# Reshaping a minibinder against a bacterial adenylyltransferase

Our target was a probable nicotinate-nucleotide adenylyltransferase from an Acidobacteriota bacterium. The site on it was a largely helical, hydrophobic surface with charged residues at its edges.

The target sequence: MDVSSEEIGLLQETRLGAFGGTFNPIHIGHIHVARRIQRLFGLSQVHFVVAATPPHKPPERIVPLIHRYAMISLALSGTPAFVPSLLELEPPASPFSIHTLRKLSRKVAARASCVYFIGGGDSLRDVRTWHESEQLLAAFNFIFVMRPGAEVGDPSQFLPSGVMDRVIDLRHGASGSVRRSIRRSQADKRRHIYLLDVGAPDISASVVRLRLAARRNIDGLVPTPVQEYIKKLQLYGDR

The starting binder, 67 residues long: MKLSREEAKEKILSGKGEEVIEEYLSNNPIKKKLAEEAYEEFKEGEDPEQLALAIGFLVEANQRFNR

Folding the sequences together gives this model.
């Protein structure tokens, strides 16, 4: 069989997403983002990597990890490509994204060029401050997904100048053009930084928590099994 | 040898939490550690039913997501 190098490369590529978050709780917006990214980039799996250590963010209660992991597991049970993940706790335990992505790459034996970090605009704003950020940005692909009302403007404000030639800004592209650009970028074997708008619903974990604190229903904001879990364990409510 | 989350909760509340964790989570050391930490909080007595049920959900999930 005389198969071209490009055809062999395409047949051998297994692409993985790492979707980091506190997931307090996981909601339909998270699922929408993951599904759109999974389809656009041809990801075999998206790992939902729950933050094990609460961030130093003020005033919101973050429910214990065991609950957040349970809710993720319930939300994803019908979607084999979406994997609940405790990678931050796998030895050596670490909260740092560069360690998480290395662990994922090794665990699935995927090349670093086939691993994609998935985050939001807040992640884009903060990534320069992350542990070993220059090595991190050099080693892996990044997908920063824009959300309604979370415009970040010019990425050069947040990214080192040395990576700007790897930025692929797709925030305003038509759907066909976006898909073609992604496929073209995946053929060149470089690491890329993507900016995308995937039409995510305007749902946030803080809105879910505020509705629960006000004793309002959350139908349609989280998967039904997650809503059942929240109610049964009386999470997030000062009823 | 599957155990439902309610069966796990009942066993934990009856004092068999260490047995449940060892029998049903030893194939995943990270989930086992997570359950052990929650079980220590259970023994402190703050939210015993909530924590027992959360461990039960973890046991049930481990039987479904063996990763």
């Amino acid at each position: 069989m005389d198969v071209s190098s490009e055809e062999i490369g395409l047949l051998q590529e297994t692409r993985l997403g790492a979707f980091g978050g506190t997931f307090n709780p996981i909601h339909i917006g998270h699922i929408h983002v993951a599904r759109r990214i999974q389809r656009l980039f041809g990801l075999s799996q998206v790992h939902f990597v729950v933050a094990a250590t609460p961030p130093h963010k003020p005033p919101e209660r973050i429910v214990p990890l065991i609950h957040r992991y349970a809710m993720i597991s319930l939300a994803l049970s019908g979607t084999p490509a979406f994997v609940p993940s405790l990678l931050e706790l796998e030895p050596p335990a670490s909260p740092f994204s560069i360690h998480t992505l290395r662990k994922l790459s090794r665990k699935v034996a995927a090349r670093a060029s086939c691993v994609y970090f998935i985050g939001g605009g807040d992640s884009l704003r903060d990534v320069r401050t992350w542990h070993e950020s220059e090595q991190l940005l050099a080693a892996f692909n990044f997908i920063f997904v824009m959300r309604p009302g979370a415009e970040v403007g010019d990425p050069s404000q947040f990214l080192p100048s040395g990576v700007m030639d790897r930025v692929i800004d797709l925030r305003h592209g038509a759907s066909g053009s976006v898909r073609r650009s992604i496929r073209r970028s995946q053929a060149d074997k470089r690491r890329h930084i993507y900016l995308l708008d995937v039409g995510a619903p305007d749902i946030s974990a803080s809105v879910v928590r505020l509705r629960l604190a006000a004793r309002r229903n959350i139908d349609g904001l989280v998967p039904t099994p997650v809503q059942e879990y929240i109610k049964k364990l009386q999470l997030y409510g000062d009823r | 040898m599957k155990l439902s989350r309610e069966e796990a909760k009942e066993k934990i509340l009856s004092g068999k939490g260490e047995e449940v964790i060892e029998e049903y989570l030893s194939n995943n050391p990270i989930k086992k550690k997570l359950a052990e930490e929650a079980y220590e909080e259970f023994k402190e007595g703050e939210d015993p039913e909530q924590l027992a049920l959360a461990i039960g959900f973890l046991v049930e999930a481990n039987q479904r997501f063996n990763r």

All the structures and outcomes you will meet here were computed, and none was measured.

Two binder helices did most of the touching. From helix 3, I30 lay against the target's L86, L89 and E90, K31 against Y69, L34 against L65 and I66, and A38 against I66. From helix 4, L53 met the target's K232 and L233, A54 met I66, F57 met L74 and Y229, L58 met Y69, and F65 met P84. The binder's Q50 hydrogen-bonded to the backbone of target L233, and E6, on helix 1, formed a salt bridge with target K232.

Each round altered the best design so far, which I'll call the incumbent, and was judged against it.

## Round 1: K31L

K31L was predicted to be harmless, but brought no gain. In helix 3, the lysine had rested against the target's Y69, and leucine did the same, while the binder's L58 picked up target I66. A lysine's hydrocarbon stem can cover an aromatic ring much as leucine can, which may explain the tie. The starting design stayed.

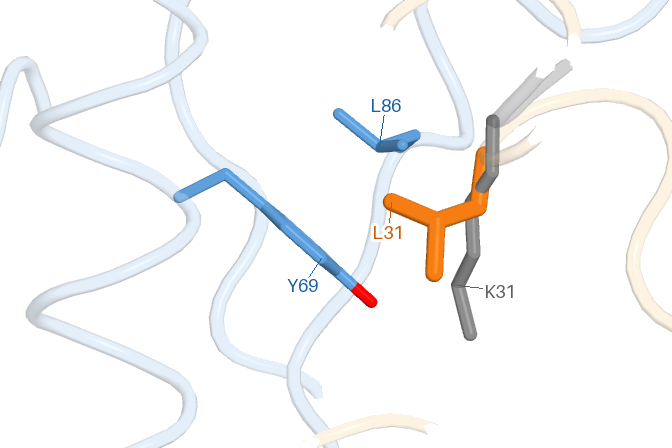
K31L beside target Y69 and L86, with the old side chain in gray, the new one in orange and the target's residues in blue. These views use one predicted model apiece and draw its polar contacts as dashes; some don't hold up in repeat predictions, and the text doesn't count them.

## Round 2: I30A

With I30A, the binder was far more likely to bind, by the model. Notice that alanine kept isoleucine's partners on the target, L86, L89 and E90, and that the neighboring binder residue P29 now reached target P91. If a methyl group could do that, the branched isoleucine may have been propping this end of helix 3 away from the surface. I30A was carried forward.

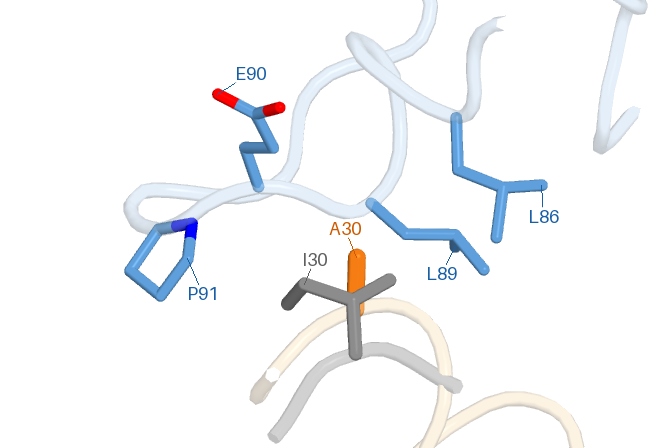
I30A with target L86, L89, E90 and P91.

## Round 3: K33F

The change K33F was predicted to be harmful. This helix 3 lysine had only grazed the target's A93, whereas phenylalanine settled against L89. The binder's F65 also regained target P84, but P29 lost target P91 and I55 lost target I66. Making room for the ring may have shifted the binder, at a price the new contact could not repay. The incumbent kept K33.

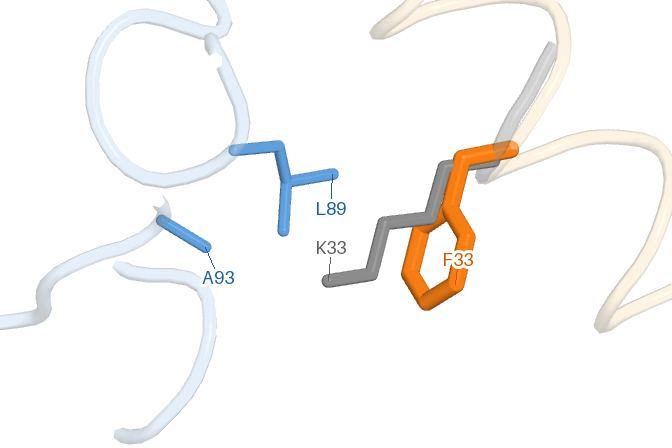
K33F with target L89 and A93.

## Round 4: K31M

K31M left the binder less likely to bind, by the model. Methionine leaned on the target's Y69, as lysine had. Farther off, the binder's F65 gained target S73 and P84, while A38 and I55 both let go of target I66. Those losses may have mattered, though the local contact didn't explain why methionine fared worse than leucine had. The change was dropped.

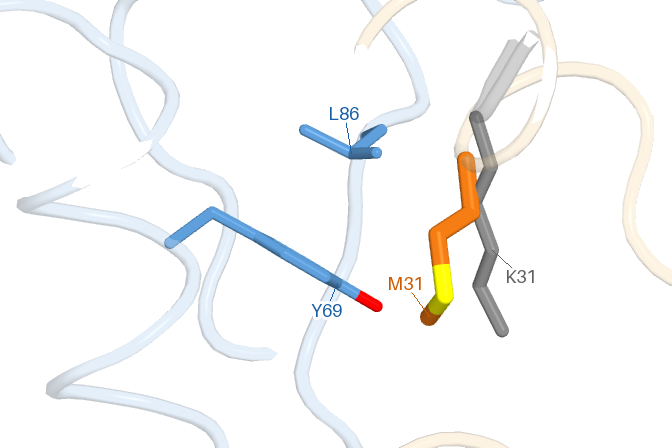
K31M with target Y69 and L86.

## Round 5: A30N, L34M, L51D and I55M

Together, A30N, L34M, L51D and I55M were predicted to be very harmful, and the model could no longer place the binder with confidence. In helix 3, A30 had touched the target's L86, L89 and E90, and L34 had sat among L65, I66, Y69 and L86. In helix 4, L51 had brushed target I66 and H67, and I55 had rested on I66. Extra bulk at 30 or a charge near I66 could have been responsible, but we can't assign blame within the group. None was kept.

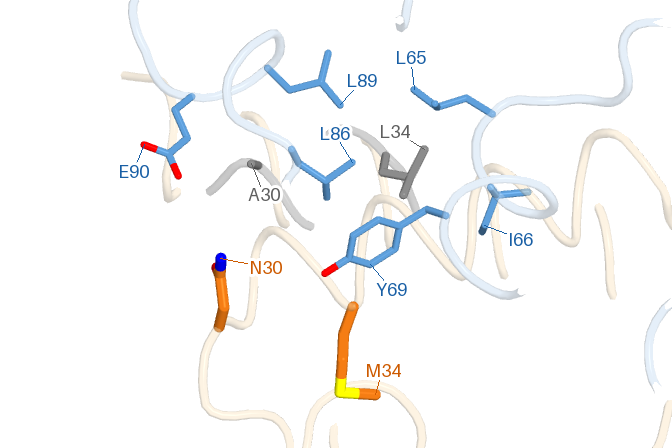
L34M and A30N, laid onto the earlier design's pose, with target L65, I66, Y69, L86, L89 and E90.

## Round 6: A38I

A38I made binding far less likely, by the model, and left no reliable pose. The alanine, in helix 3, had fitted against the target's I66. Isoleucine is also hydrophobic, so I would suspect its shape: a branched side chain probably overfilled a gap suited to a methyl group. Alanine stayed.

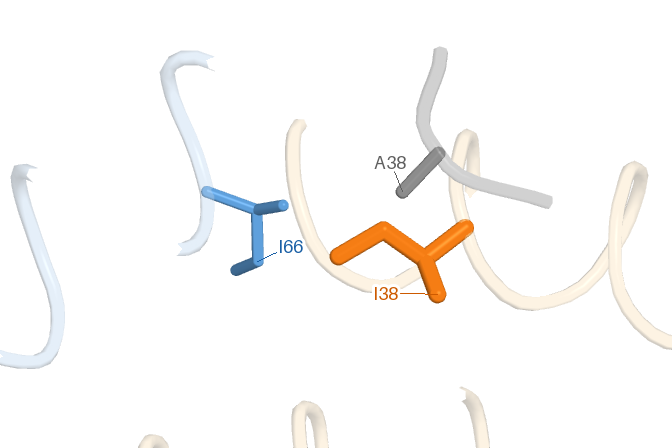
A38I with target I66.

## Round 7: L34Q

The model predicted L34Q to be severely harmful, and the binder's placement again became uncertain. Leucine had nestled among the target's L65, I66, Y69 and L86. Glutamine is of similar size, but its amide needs hydrogen-bond partners, and this greasy pocket likely offered little to replace the surrounding water. The incumbent retained L34.

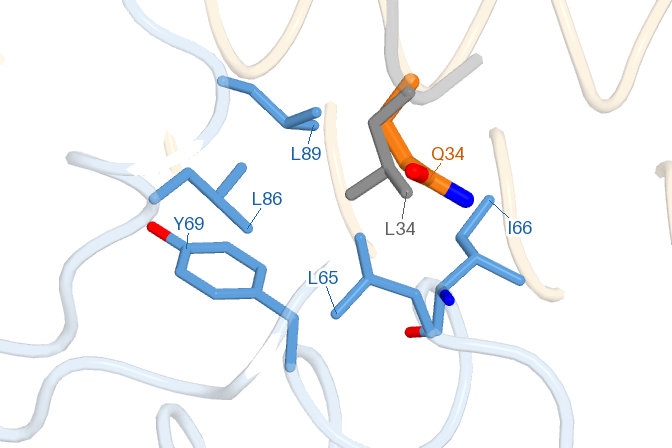
L34Q with target L65, I66, Y69, L86 and L89.

## Round 8: A30E

A binder carrying A30E was much less likely to bind, by the model, and had no trustworthy pose. Think of what surrounded that alanine: the target's L86, L89 and E90. Glutamate would bring more bulk, along with a negative charge beside leucines and another acid. Either could have been the trouble, and the change was discarded.

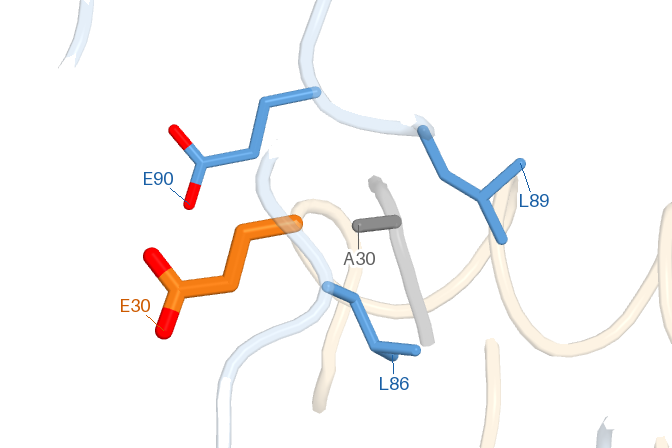
A30E, laid onto the earlier design's pose, with target L86, L89 and E90.

## Round 9: A30F

A30F was predicted to be strongly harmful. Phenylalanine kept alanine's contacts with target L89 and E90 and reached P91, but gave up L86. The binder's P29 lost target P91 and I55 lost target I66, although F65 gained target P84. Isoleucine, glutamate and phenylalanine had now each done far worse than alanine here, which pointed to size as the common problem. A30 remained.

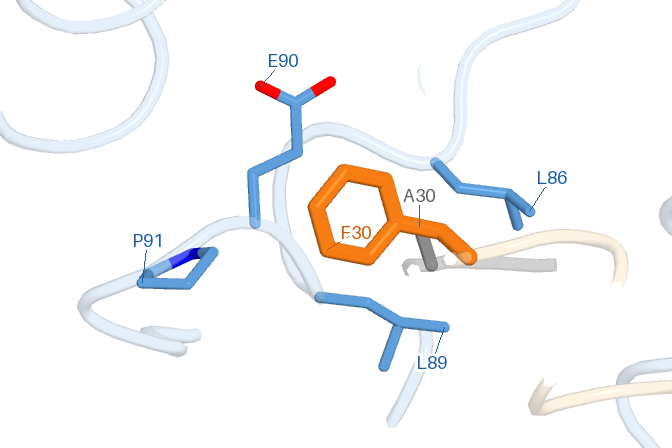
A30F with target L86, L89, E90 and P91.

## Round 10: S14K, E44K, G56A and F57Y

The combination of S14K, E44K, G56A and F57Y was predicted to be helpful. Positions 14, 44 and 56, in helices 1, 3 and 4, had no lasting contact with the target before or after. In helix 4, F57 had been lying on target A70 and L74, and tyrosine lay on L74 and Y229. The binder's R5 also came close to the like-charged target K232.

Tyrosine may have suited its spot better, and alanine generally steadies a helix more than glycine, but this round couldn't separate their effects. All four changes entered the incumbent.

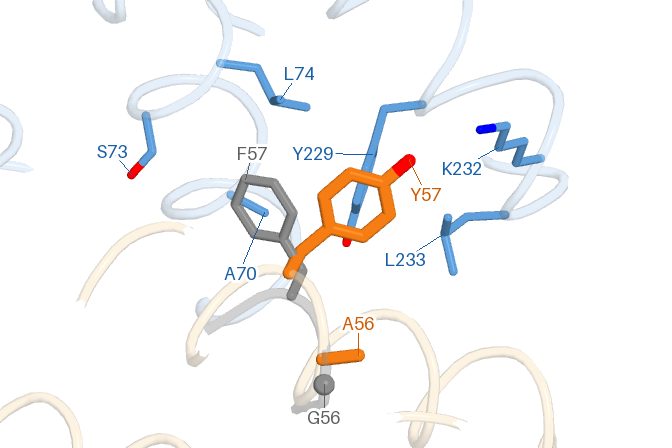
F57Y and G56A with target A70, S73, L74, Y229, K232 and L233.

## Round 11: K31L

On this incumbent, K31L made the binder more likely to bind, by the model. Lysine had touched only the target's Y69, while leucine bridged Y69 and L86. Elsewhere, the binder's L58 gained target I66, R64 gained S77 and F65 gained S73. In exchange, the binder's P29 lost target P91, L34 lost Y69 and A38 lost I66.

Remember that this same change had merely tied in round 1, where it didn't reach L86. The intervening changes may have seated helix 3 so that leucine's branched tip could do so. L31 was carried forward.

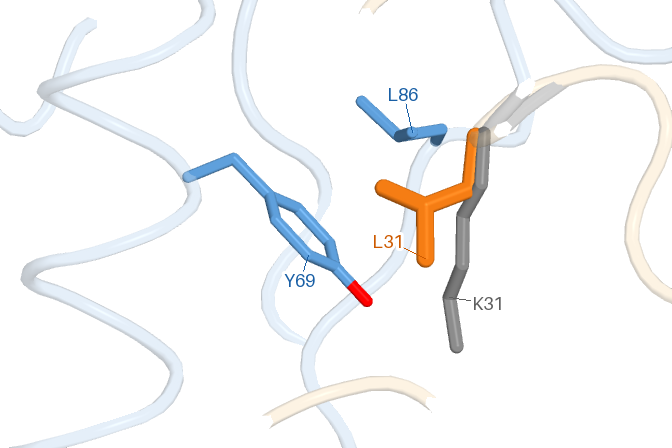
K31L with target Y69 and L86.

## Round 12: F65Y

F65Y was predicted to be harmless, with essentially no change in standing. Near the end of helix 4, phenylalanine had covered the target's S73, L76, S77 and P84. Tyrosine still lay against S73 and P84 and hydrogen-bonded to the backbone of S73 and S77, but no longer touched L76. The polar gains seemed only to offset the lost packing, so F65 stayed.

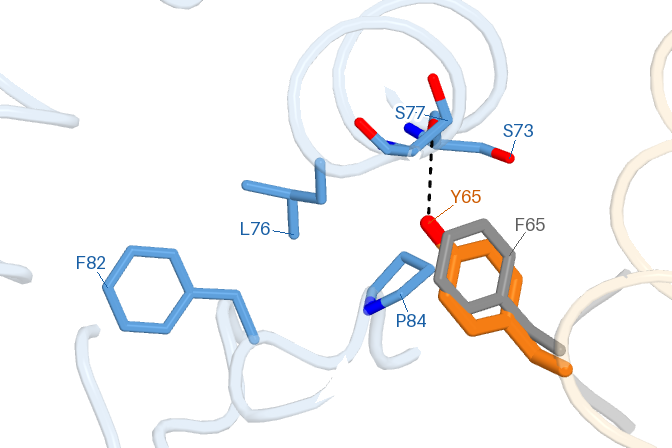
F65Y with target S73, L76, S77, F82 and P84.

## Round 13: Y57F

With Y57F, binding became far less likely, by the model. Both rings rested on the target's L74 and Y229, so the contacts didn't explain the drop. The result did isolate one of the round 10 changes: in this background the tyrosine's hydroxyl appeared to matter, although no hydrogen bond was identified for it. Y57 was retained.

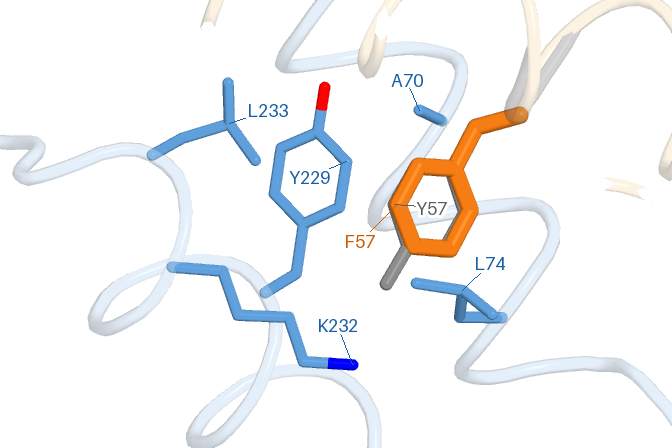
Y57F with target A70, L74, Y229, K232 and L233.

## Round 14: Y57T

The prediction for Y57T was harmless, about level with the incumbent. Threonine kept target L74 and traded Y229 for A70. The binder's R5 moved away from target K232, and Q50 lost a hydrogen bond to target Q234. Apparently a ring was not required here. Threonine and tyrosine share a hydroxyl that phenylalanine lacks, so some polarity may suit this spot, though that is only an inference. The incumbent kept its tyrosine.

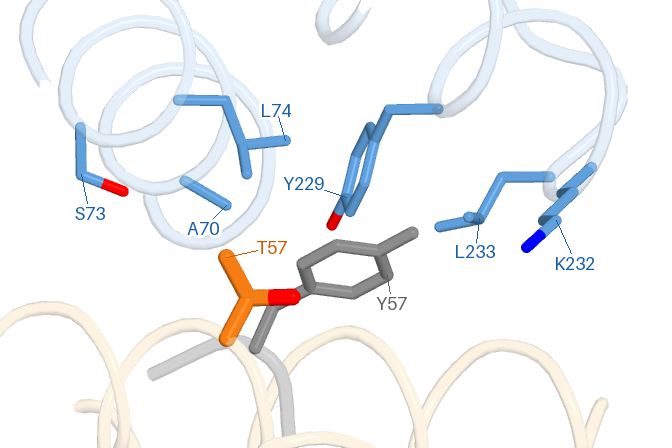
Y57T with target A70, S73, L74, Y229, K232 and L233.

## Round 15: R5Y

R5Y was predicted to be very harmful. This helix 1 arginine had sat near the target's K232, so you might have expected relief from removing its charge. Tyrosine only skimmed K232, while the binder's L58 gained target A70 and Q50 lost its bond to target Q234. That bond had also gone in round 14 with no evident cost, so the contacts left this result unexplained. R5 stayed.

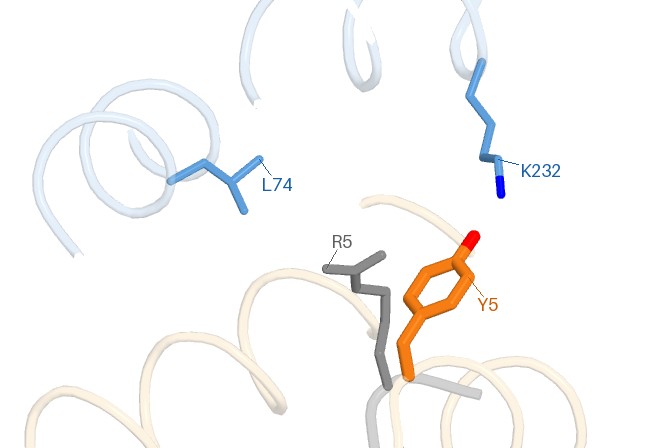
R5Y with target L74 and K232.

## The final design

The best design came from round 11 and carried S14K, I30A, K31L, E44K, G56A and F57Y. By the model, it was far more likely to bind than the start, and its interface was predicted with confidence.

Its sequence: MKLSREEAKEKILKGKGEEVIEEYLSNNPALKKLAEEAYEEFKKGEDPEQLALAIAYLVEANQRFNR

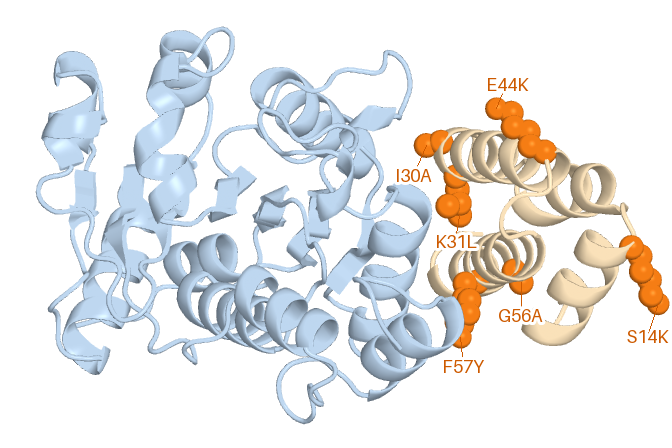
The final complex, with the target in pale blue, the binder in pale orange and the side chains that differ from the start as orange spheres.

## What this target wants from a binder

On helix 3, the predictions favored a small side chain at 30, against the target's L86, L89 and E90. They favored leucine at 34, among target L65, I66 and L86, and leucine at 31 once it could span target Y69 and L86.

On helix 4, they favored tyrosine or threonine at 57, beside target L74, and accepted either phenylalanine or tyrosine at 65, over target S73 and P84. The rest of that face was never varied: Q50 and L53 by target L233, A54 and L58 on target I66, and R64 on target S77.

The predictions went against bulk at 30 or 38, glutamine at 34, methionine at 31, phenylalanine at 33 or 57, and tyrosine in place of R5. Overall, they favored a close hydrophobic fit, with small residues where helix 3 ran nearest the target.